Q: The target is bacterial diaminopimelate epimerase: MIRVETLAGIMTPAIGEKEISVDMGVPVLSGPEIPVKMEGTIISKPIRLDSNDLLITCVSMGNPHCVIKVQDVDAFTVEKIGPQIESHPFFPRRTNVEFIQILNDHEIKMRVWERGVGETLSCGTGACASAVASALNHWTGRSVLVHLKGGDLKVLWDEKDRVTLTGPAQEVFSGEIEI

The starting minibinder is: SLRYRIDIYPLLPDENGLPAAFAELEYEDKKGEQREIVVPARRLPAPDTFEVELEGEAYTLARPPN

This is the structural model for those sequences.
């Protein structure tokens, strides 16, 4: 279960839309703690599938993620590969699977196969894990704009190893009480 | 008084698959200083009702009547 911590303060959004930054905590990189049935840190390590091998980077943001760099994320057969990885024996509690395309040293595109769900339009912890994985592999810096099918999220993995997720927020109501 | 705005974060689902909720709070602290902060807002069973923790105390925040 992911626990979301907040930061004080809200940025005023440009076009009438505000953003909220959320402290997502420190990523867990040790294989057994994620959990993954591999020792140490899993950065671009091979995984054998039915017909081919892929390189995986594994990160927990409180839930397990398996990040895979692909050449063209829009053309990738997520529905074929996602299930094979989600239930692969390496993952005793299964895993979320992110497929990312590196656009430049500060932007990635992402699609996700969510554990127990299938492909979805967005995954906040998945965006965090993908940004961390990208930085670990030196594909990007630690400040990453993540393009999802459902919208854009900004991820910062700071020098104290905390991950901040920033994205659009919507006010639903306001009020006042006496204290 | 405690003034609040309840915001949702559509791209970050909570543990139940609903958009995560946060409260922007404006209040006078125990030292008499005005504060503005953002805290997590926990959904309660009643419609449009949330719980926040502020300085160790729990508060129920709901949509005001018309």
């Amino acid at each position: 279960m992911i626990r979301v911590e907040t930061l004080a303060g809200i940025m005023t959004p440009a076009i009438g839309e505000k953003e909220i930054s959320v402290d997502m905590g420190v990523p867990v990189l040790s294989g057994p703690e994620i959990p993954v049935k591999m020792e140490g840190t899993i950065i671009s390590k091979p995984i054998r599938l039915d017909s081919n091998d892929l390189l995986i980077t594994c990160v927990s943001m409180g839930n397990p993620h398996c990040v895979i760099k692909v050449q063209d994320v829009d053309a990738f057969t997520v529905e074929k590969i996602g299930p094979q990885i989600e239930s692969h024996p390496f993952f005793p509690r299964r895993t979320n699977v992110e497929f990312i395309q590196i656009l430049n040293d500060h932007e990635i595109k992402m699609r996700v196969w969510e554990r127990g769900v299938g492909e979805t339009l967005s995954c906040g912890t998945g965006a965090c894990a993908s940004a961390v994985a990208s930085a670990l592999n030196h594909w990007t810096g630690r400040s990453v704009l993540v393009h999802l099918k459902g919208g854009d999220l900004k991820v910062l993995w700071d020098e104290k190893d905390r991950v901040t997720l920033t994205g659009p927020a919507q006010e639903v109501f306001s009020g006042e009480i006496e204290i | 008084s405690l003034r609040y705005r309840i915001d949702i974060y559509p791209l970050l689902p909570d543990e139940n698959g609903l958009p995560a909720a946060f409260a922007e709070l404006e209040y006078e602290d125990k030292k008499g200083e005005q504060r503005e902060i953002v805290v997590p807002a926990r959904r309660l069973p009643a419609p449009d009702t949330f719980e926040v923790e502020l300085e160790g105390e729990a508060y129920t925040l709901a949509r005001p009547p018309n």

A: All structures and changes in binding discussed here are predicted, not measured.

Q: The first round changes the binder's L to Y at position 2 and I to F at position 6. L2 touches target I177 and I179, and I6 touches target V172 and F173. Is this neutral for binding?

A: No, it is predicted to be detrimental, so the starting design remains the baseline. No reliable pose emerges. The rings may crowd the pairing of binder and target strands, but neither can be singled out.

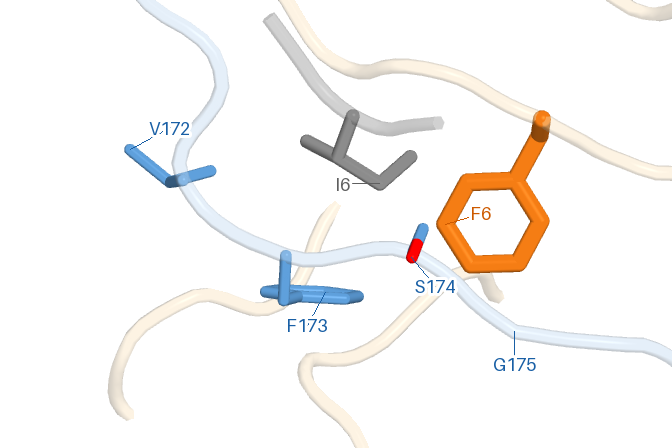
I to F at position 6, overlaid on the earlier pose near target V172 and F173, with the old side chain gray, the new orange and the target blue. Throughout, dashed lines are the polar contacts of just the one model drawn; the text follows the consensus of the predictions, so the two can differ.

Q: Binder Y59 rests against target I177 and I179. What does Y to V at position 59 do to the strength of the complex?

A: Nothing notable in the prediction, so Y59 stays. Valine only grazes target I177, and binder L61 loses that contact, suggesting these contacts are secondary.

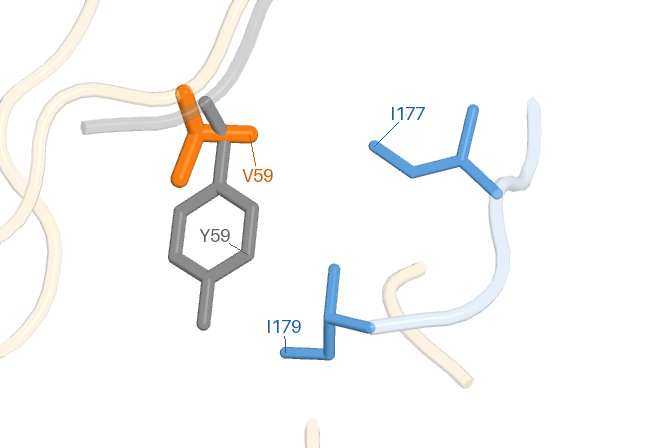
Y to V at position 59, beside target I177 and I179.

Q: How would binding shift with R to F at position 5, Y to K at 9 and F to P at 50? The old residues touch target E171 and S174, I20 and V22, and F173, respectively.

A: It is expected to weaken greatly, with no dependable pose. Lysine may put charge on a hydrophobic patch, and proline may disrupt a binder strand, but the effects cannot be separated.

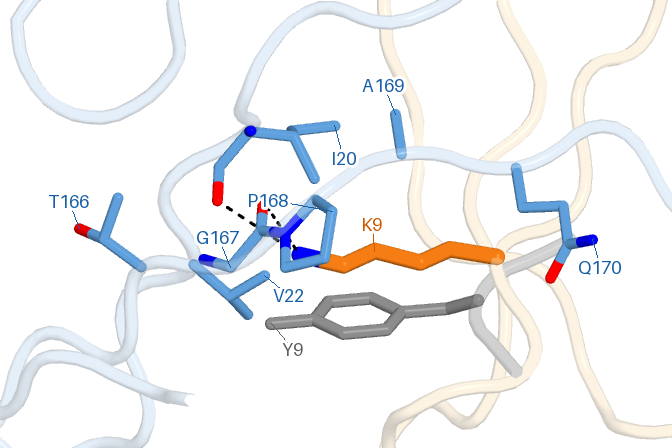
Y to K at position 9, near target I20 and V22.

Q: Next come R to D at position 5 and D to N at 29. Binder R5 touches target E171 and S174 near K18, while binder D29 has no lasting contact. How does this variant fare?

A: It fares better in the prediction and becomes the baseline. Binder D7 now presses against target K18, and binder Y9 hydrogen-bonds to target T166's backbone, while position 29 stays unengaged. Less repulsion from K18 plausibly helps, although binder D5 sits against the negative target E171 and neither substitution is tested alone.

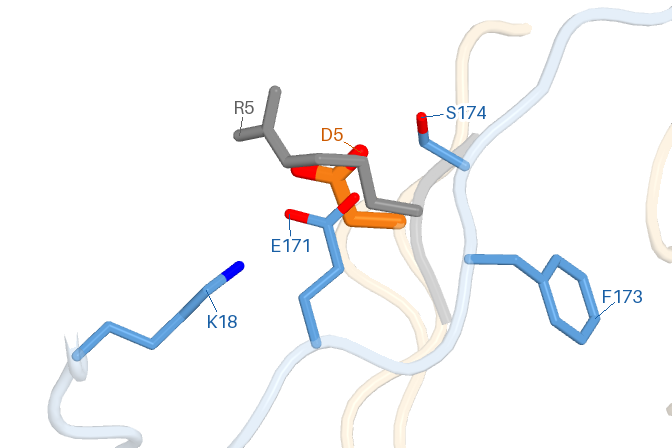
R to D at position 5, near target K18 and E171.

Q: Binder P13, in a loop, has no steady partner. Is P to R at position 13 neutral?

A: No, it is modelled as beneficial and is kept. Arginine only brushes target S122, but binder L11 gains contact with S122 and a backbone hydrogen bond to target G124. Removing proline may let the loop settle closer.

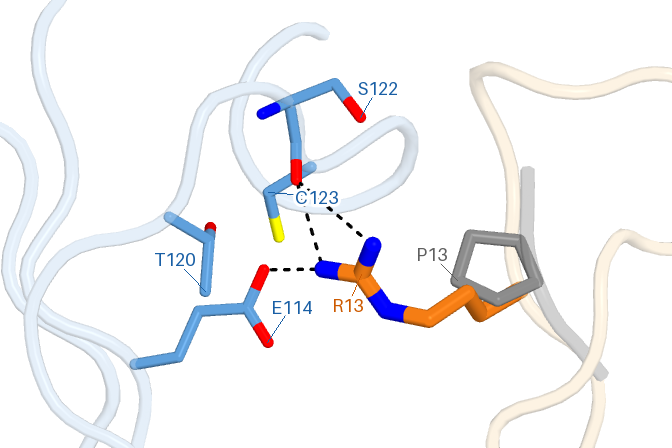
P to R at position 13, near target E114 and S122.

Q: Binder D7 forms a salt bridge with target K18. What does D to Y at position 7 do to the complex?

A: It weakens predicted binding, so D7 stays. Tyrosine touches target K18 and E171, but binder positions 5 and 7 both lose their salt bridges to K18, the likely cost.

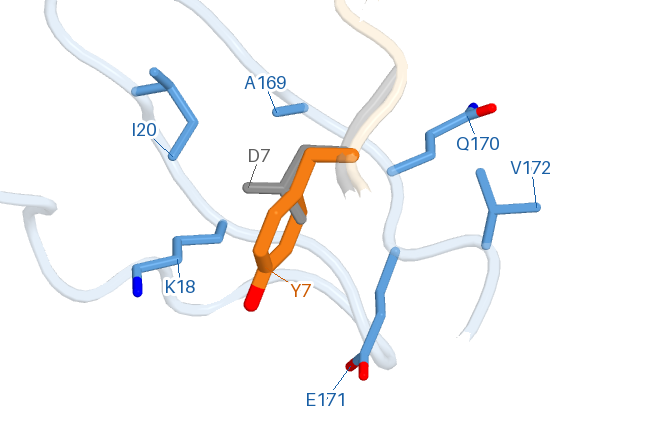
D to Y at position 7, near target K18 and E171.

Q: How would binding shift with L to I at position 2, I to H at 6 and R to S at 13? Binder L2 touches target I177 and I179, binder I6 meets target F173, and binder R13 brushes target S122.

A: It is predicted to weaken sharply, with no trustworthy pose. Polar histidine may suit F173 poorly, though any of the three could be responsible.

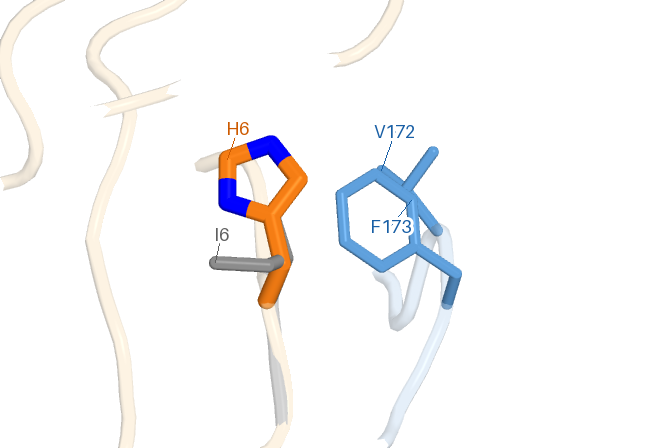
I to H at position 6, near target V172 and F173.

Q: How does a variant with Y to A at position 9, A to S at 62 and R to K at 63 fare? Binder Y9 contacts target I20, V22 and L153 and hydrogen-bonds to the target backbone from L165 to G167. Binder R63 touches target F173, which binder A62 skims.

A: It fares far better in the model, and all three substitutions carry forward. Alanine lightly touches target I20, P168 and A169, and the other two positions keep their contacts. Binder L11 trades its hydrogen bond with target G124 for one with S122. Perhaps tyrosine crowds this spot, but the contacts do not explain so large a gain.

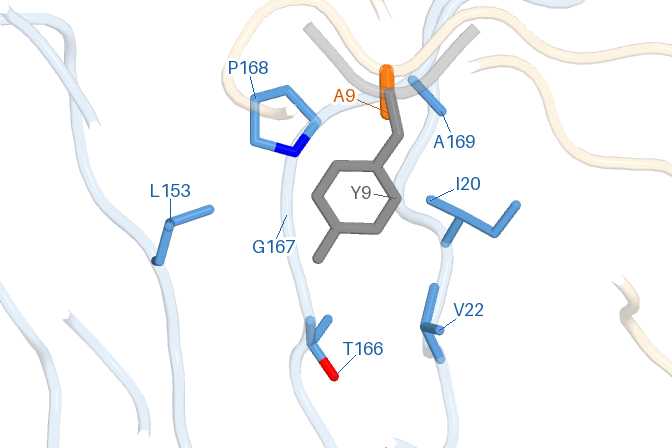
Y to A at position 9, near target I20, P168 and A169.

Q: Are L to R at position 2, D to Q at 5 and I to N at 8 neutral together? The old side chains meet target I177 and I179, E171, and V172, respectively.

A: No, they are predicted to be very detrimental. Backbone pairing survives, but arginine no longer lies against target I177, while glutamine adds target S174. Polar side chains at positions 2 and 8 probably suit their hydrophobic neighbours poorly.

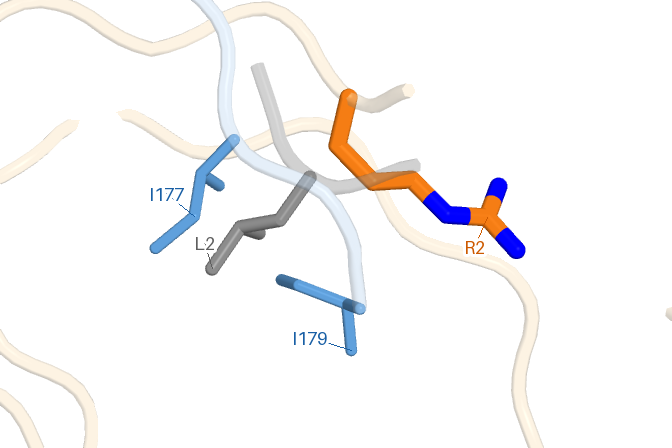
L to R at position 2, near target I177 and I179, with the old binder overlaid on the new pose.

Q: What do Y to F at position 4, I to E at 8 and S to P at 62 do to the complex? The old residues lie along target F173 to E176, against V172, and lightly on F173, respectively.

A: They weaken it in the prediction. Positions 4 and 8 keep their contacts, and proline skims target F173 and I177. Charge beside target V172, or proline within a strand, may be the cost.

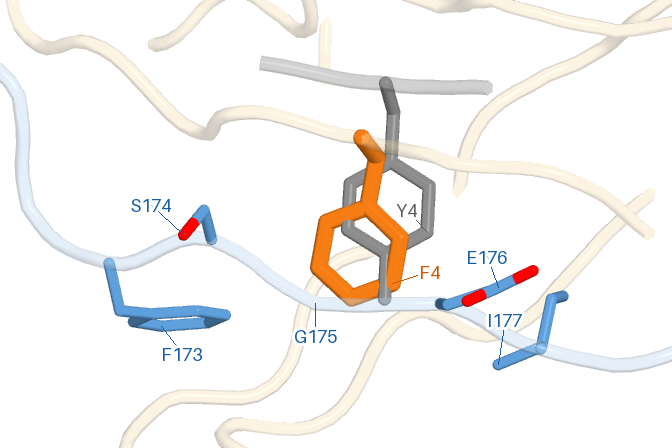
Y to F at position 4, along target F173 to I177.

Q: Binder I8 touches target V172, and binder F22 covers target I20 and V22. How would binding shift with I to L at position 8 and F to L at 22?

A: It is expected to weaken. Binder L8 keeps the same contacts, but binder L22 reaches only target I20. Uncovering target V22 may contribute.

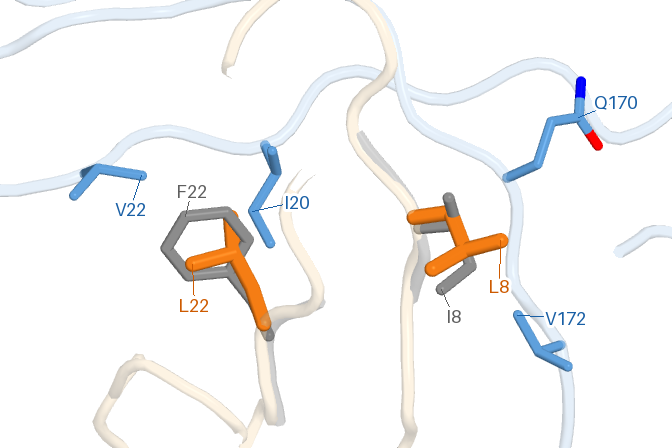
I to L at position 8 and F to L at 22, near target V172, I20 and V22.

Q: How does the binder fare with D to E at position 7, L to F at 11 and F to D at 22? Binder D7 pairs with target K18, binder L11 nestles among target G150, G151, L153 and P168, and binder F22 covers target I20 and V22.

A: Far worse, by prediction. Glutamate keeps the salt bridge, phenylalanine leaves the two glycines for target I20 and L165, and aspartate loses target V22. Charge on that hydrophobic patch is one plausible cause.

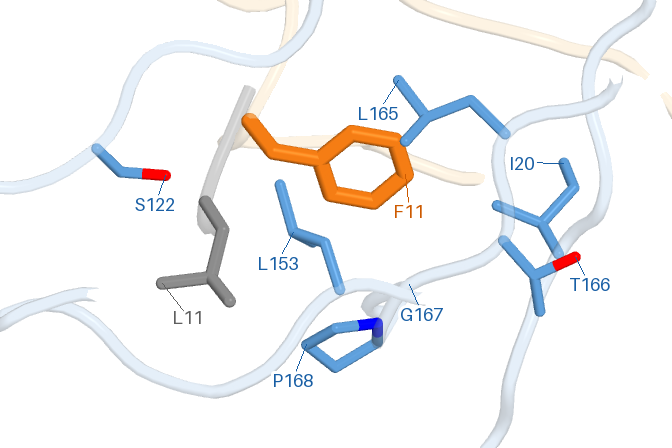
L to F at position 11, near target I20, L153 and L165.

Q: Are L to D at position 2, D to N at 5 and K to M at 63 neutral? The old residues touch target I177 and I179, E171, and F173, respectively.

A: No, computed binding falls steeply. Those contacts persist, but binder S1 loses its hydrogen bond to target E176, and binder R3 loses contact there. An acid against two isoleucines may unsettle the strand's end.

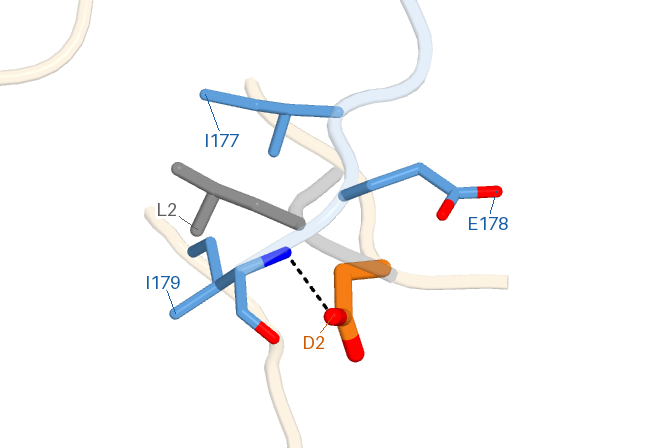
L to D at position 2, near target I177 and I179, with the old binder overlaid on the new pose.

Q: What do Y to Q at position 4, I to L at 8 and F to W at 22 do to the complex? The old residues contact target F173 to E176, V172, and I20 and V22, respectively.

A: They weaken it greatly in the model, leaving the pose uncertain. Losing the ring at position 4 or enlarging the one at 22 could matter, as could leucine at 8.

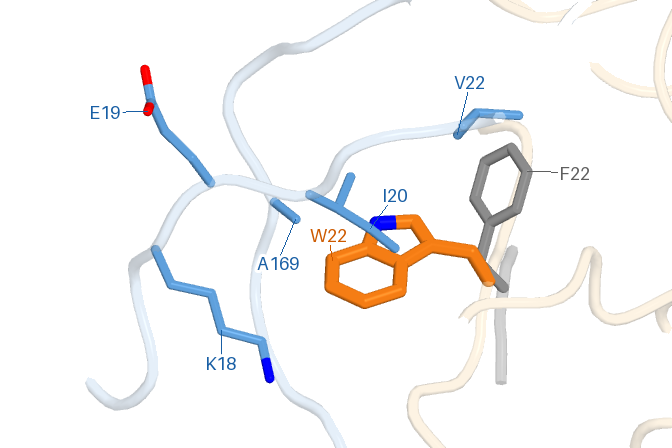
F to W at position 22, overlaid on the earlier pose near target I20 and V22.

Q: Binder K63 leans on target F173. How would binding shift with K to I at position 63?

A: It is predicted to weaken. Isoleucine still meets F173, but binder D48 loses that contact and binder P64 leaves target G175. The branched side chain may distort the loop.

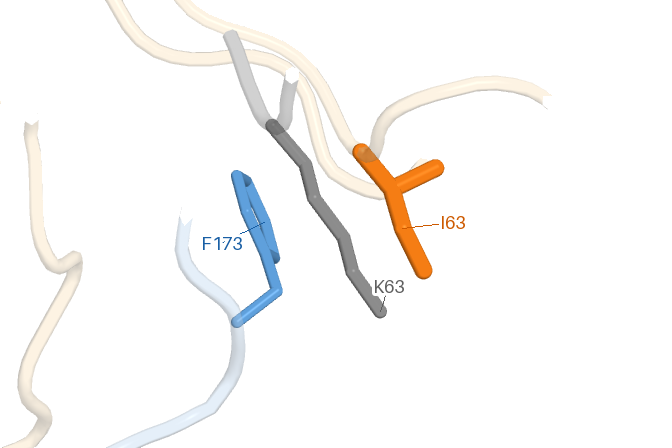
K to I at position 63, beside target F173.

Q: Binder D48, in a loop, also touches target F173. How does D to M at position 48 fare?

A: About equally in the prediction, so D48 stays. Methionine touches target V172 as well as F173, apparently to little benefit.

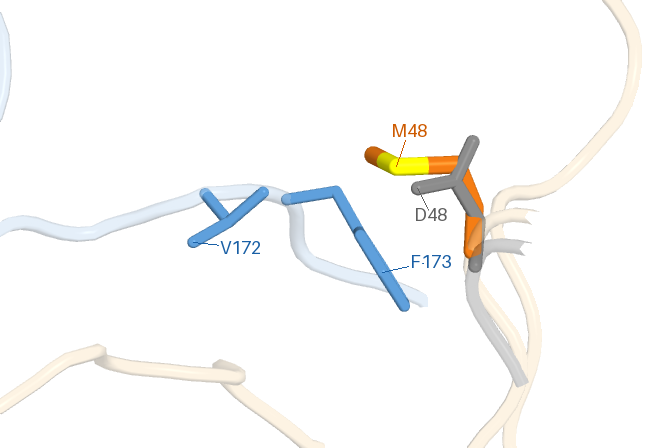
D to M at position 48, near target V172 and F173.

Q: Which design is best overall?

A: The one carrying D5, A9, R13, N29, S62 and K63, predicted to bind far better than the start: SLRYDIDIAPLLRDENGLPAAFAELEYENKKGEQREIVVPARRLPAPDTFEVELEGEAYTLSKPPN

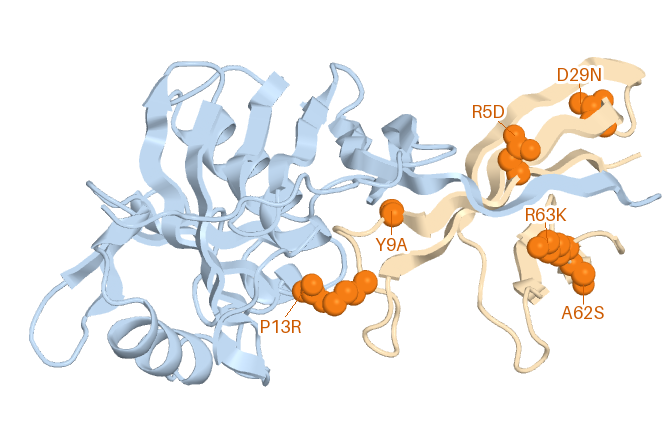
The final complex, with the target pale blue, the binder pale orange and the changed side chains as orange spheres.

Q: What does this target want from a binder?

A: The predictions favor a strand whose positions 2, 4, 6 and 8 pair with the target backbone from Q170 to I177, presenting leucine, tyrosine and two isoleucines. They favor an acid at binder position 7 for target K18, and phenylalanine at 22 over target I20 and V22. The best model also has a small residue at 9, leucine at 11 against target L153 and P168, lysine at 63 on target F173, and arginine at 13, which there forms a salt bridge with target E114.

They disfavor charged or polar replacements at binder positions 2, 6, 8 and 22, and proline within strands, though these lessons rest on combined substitutions.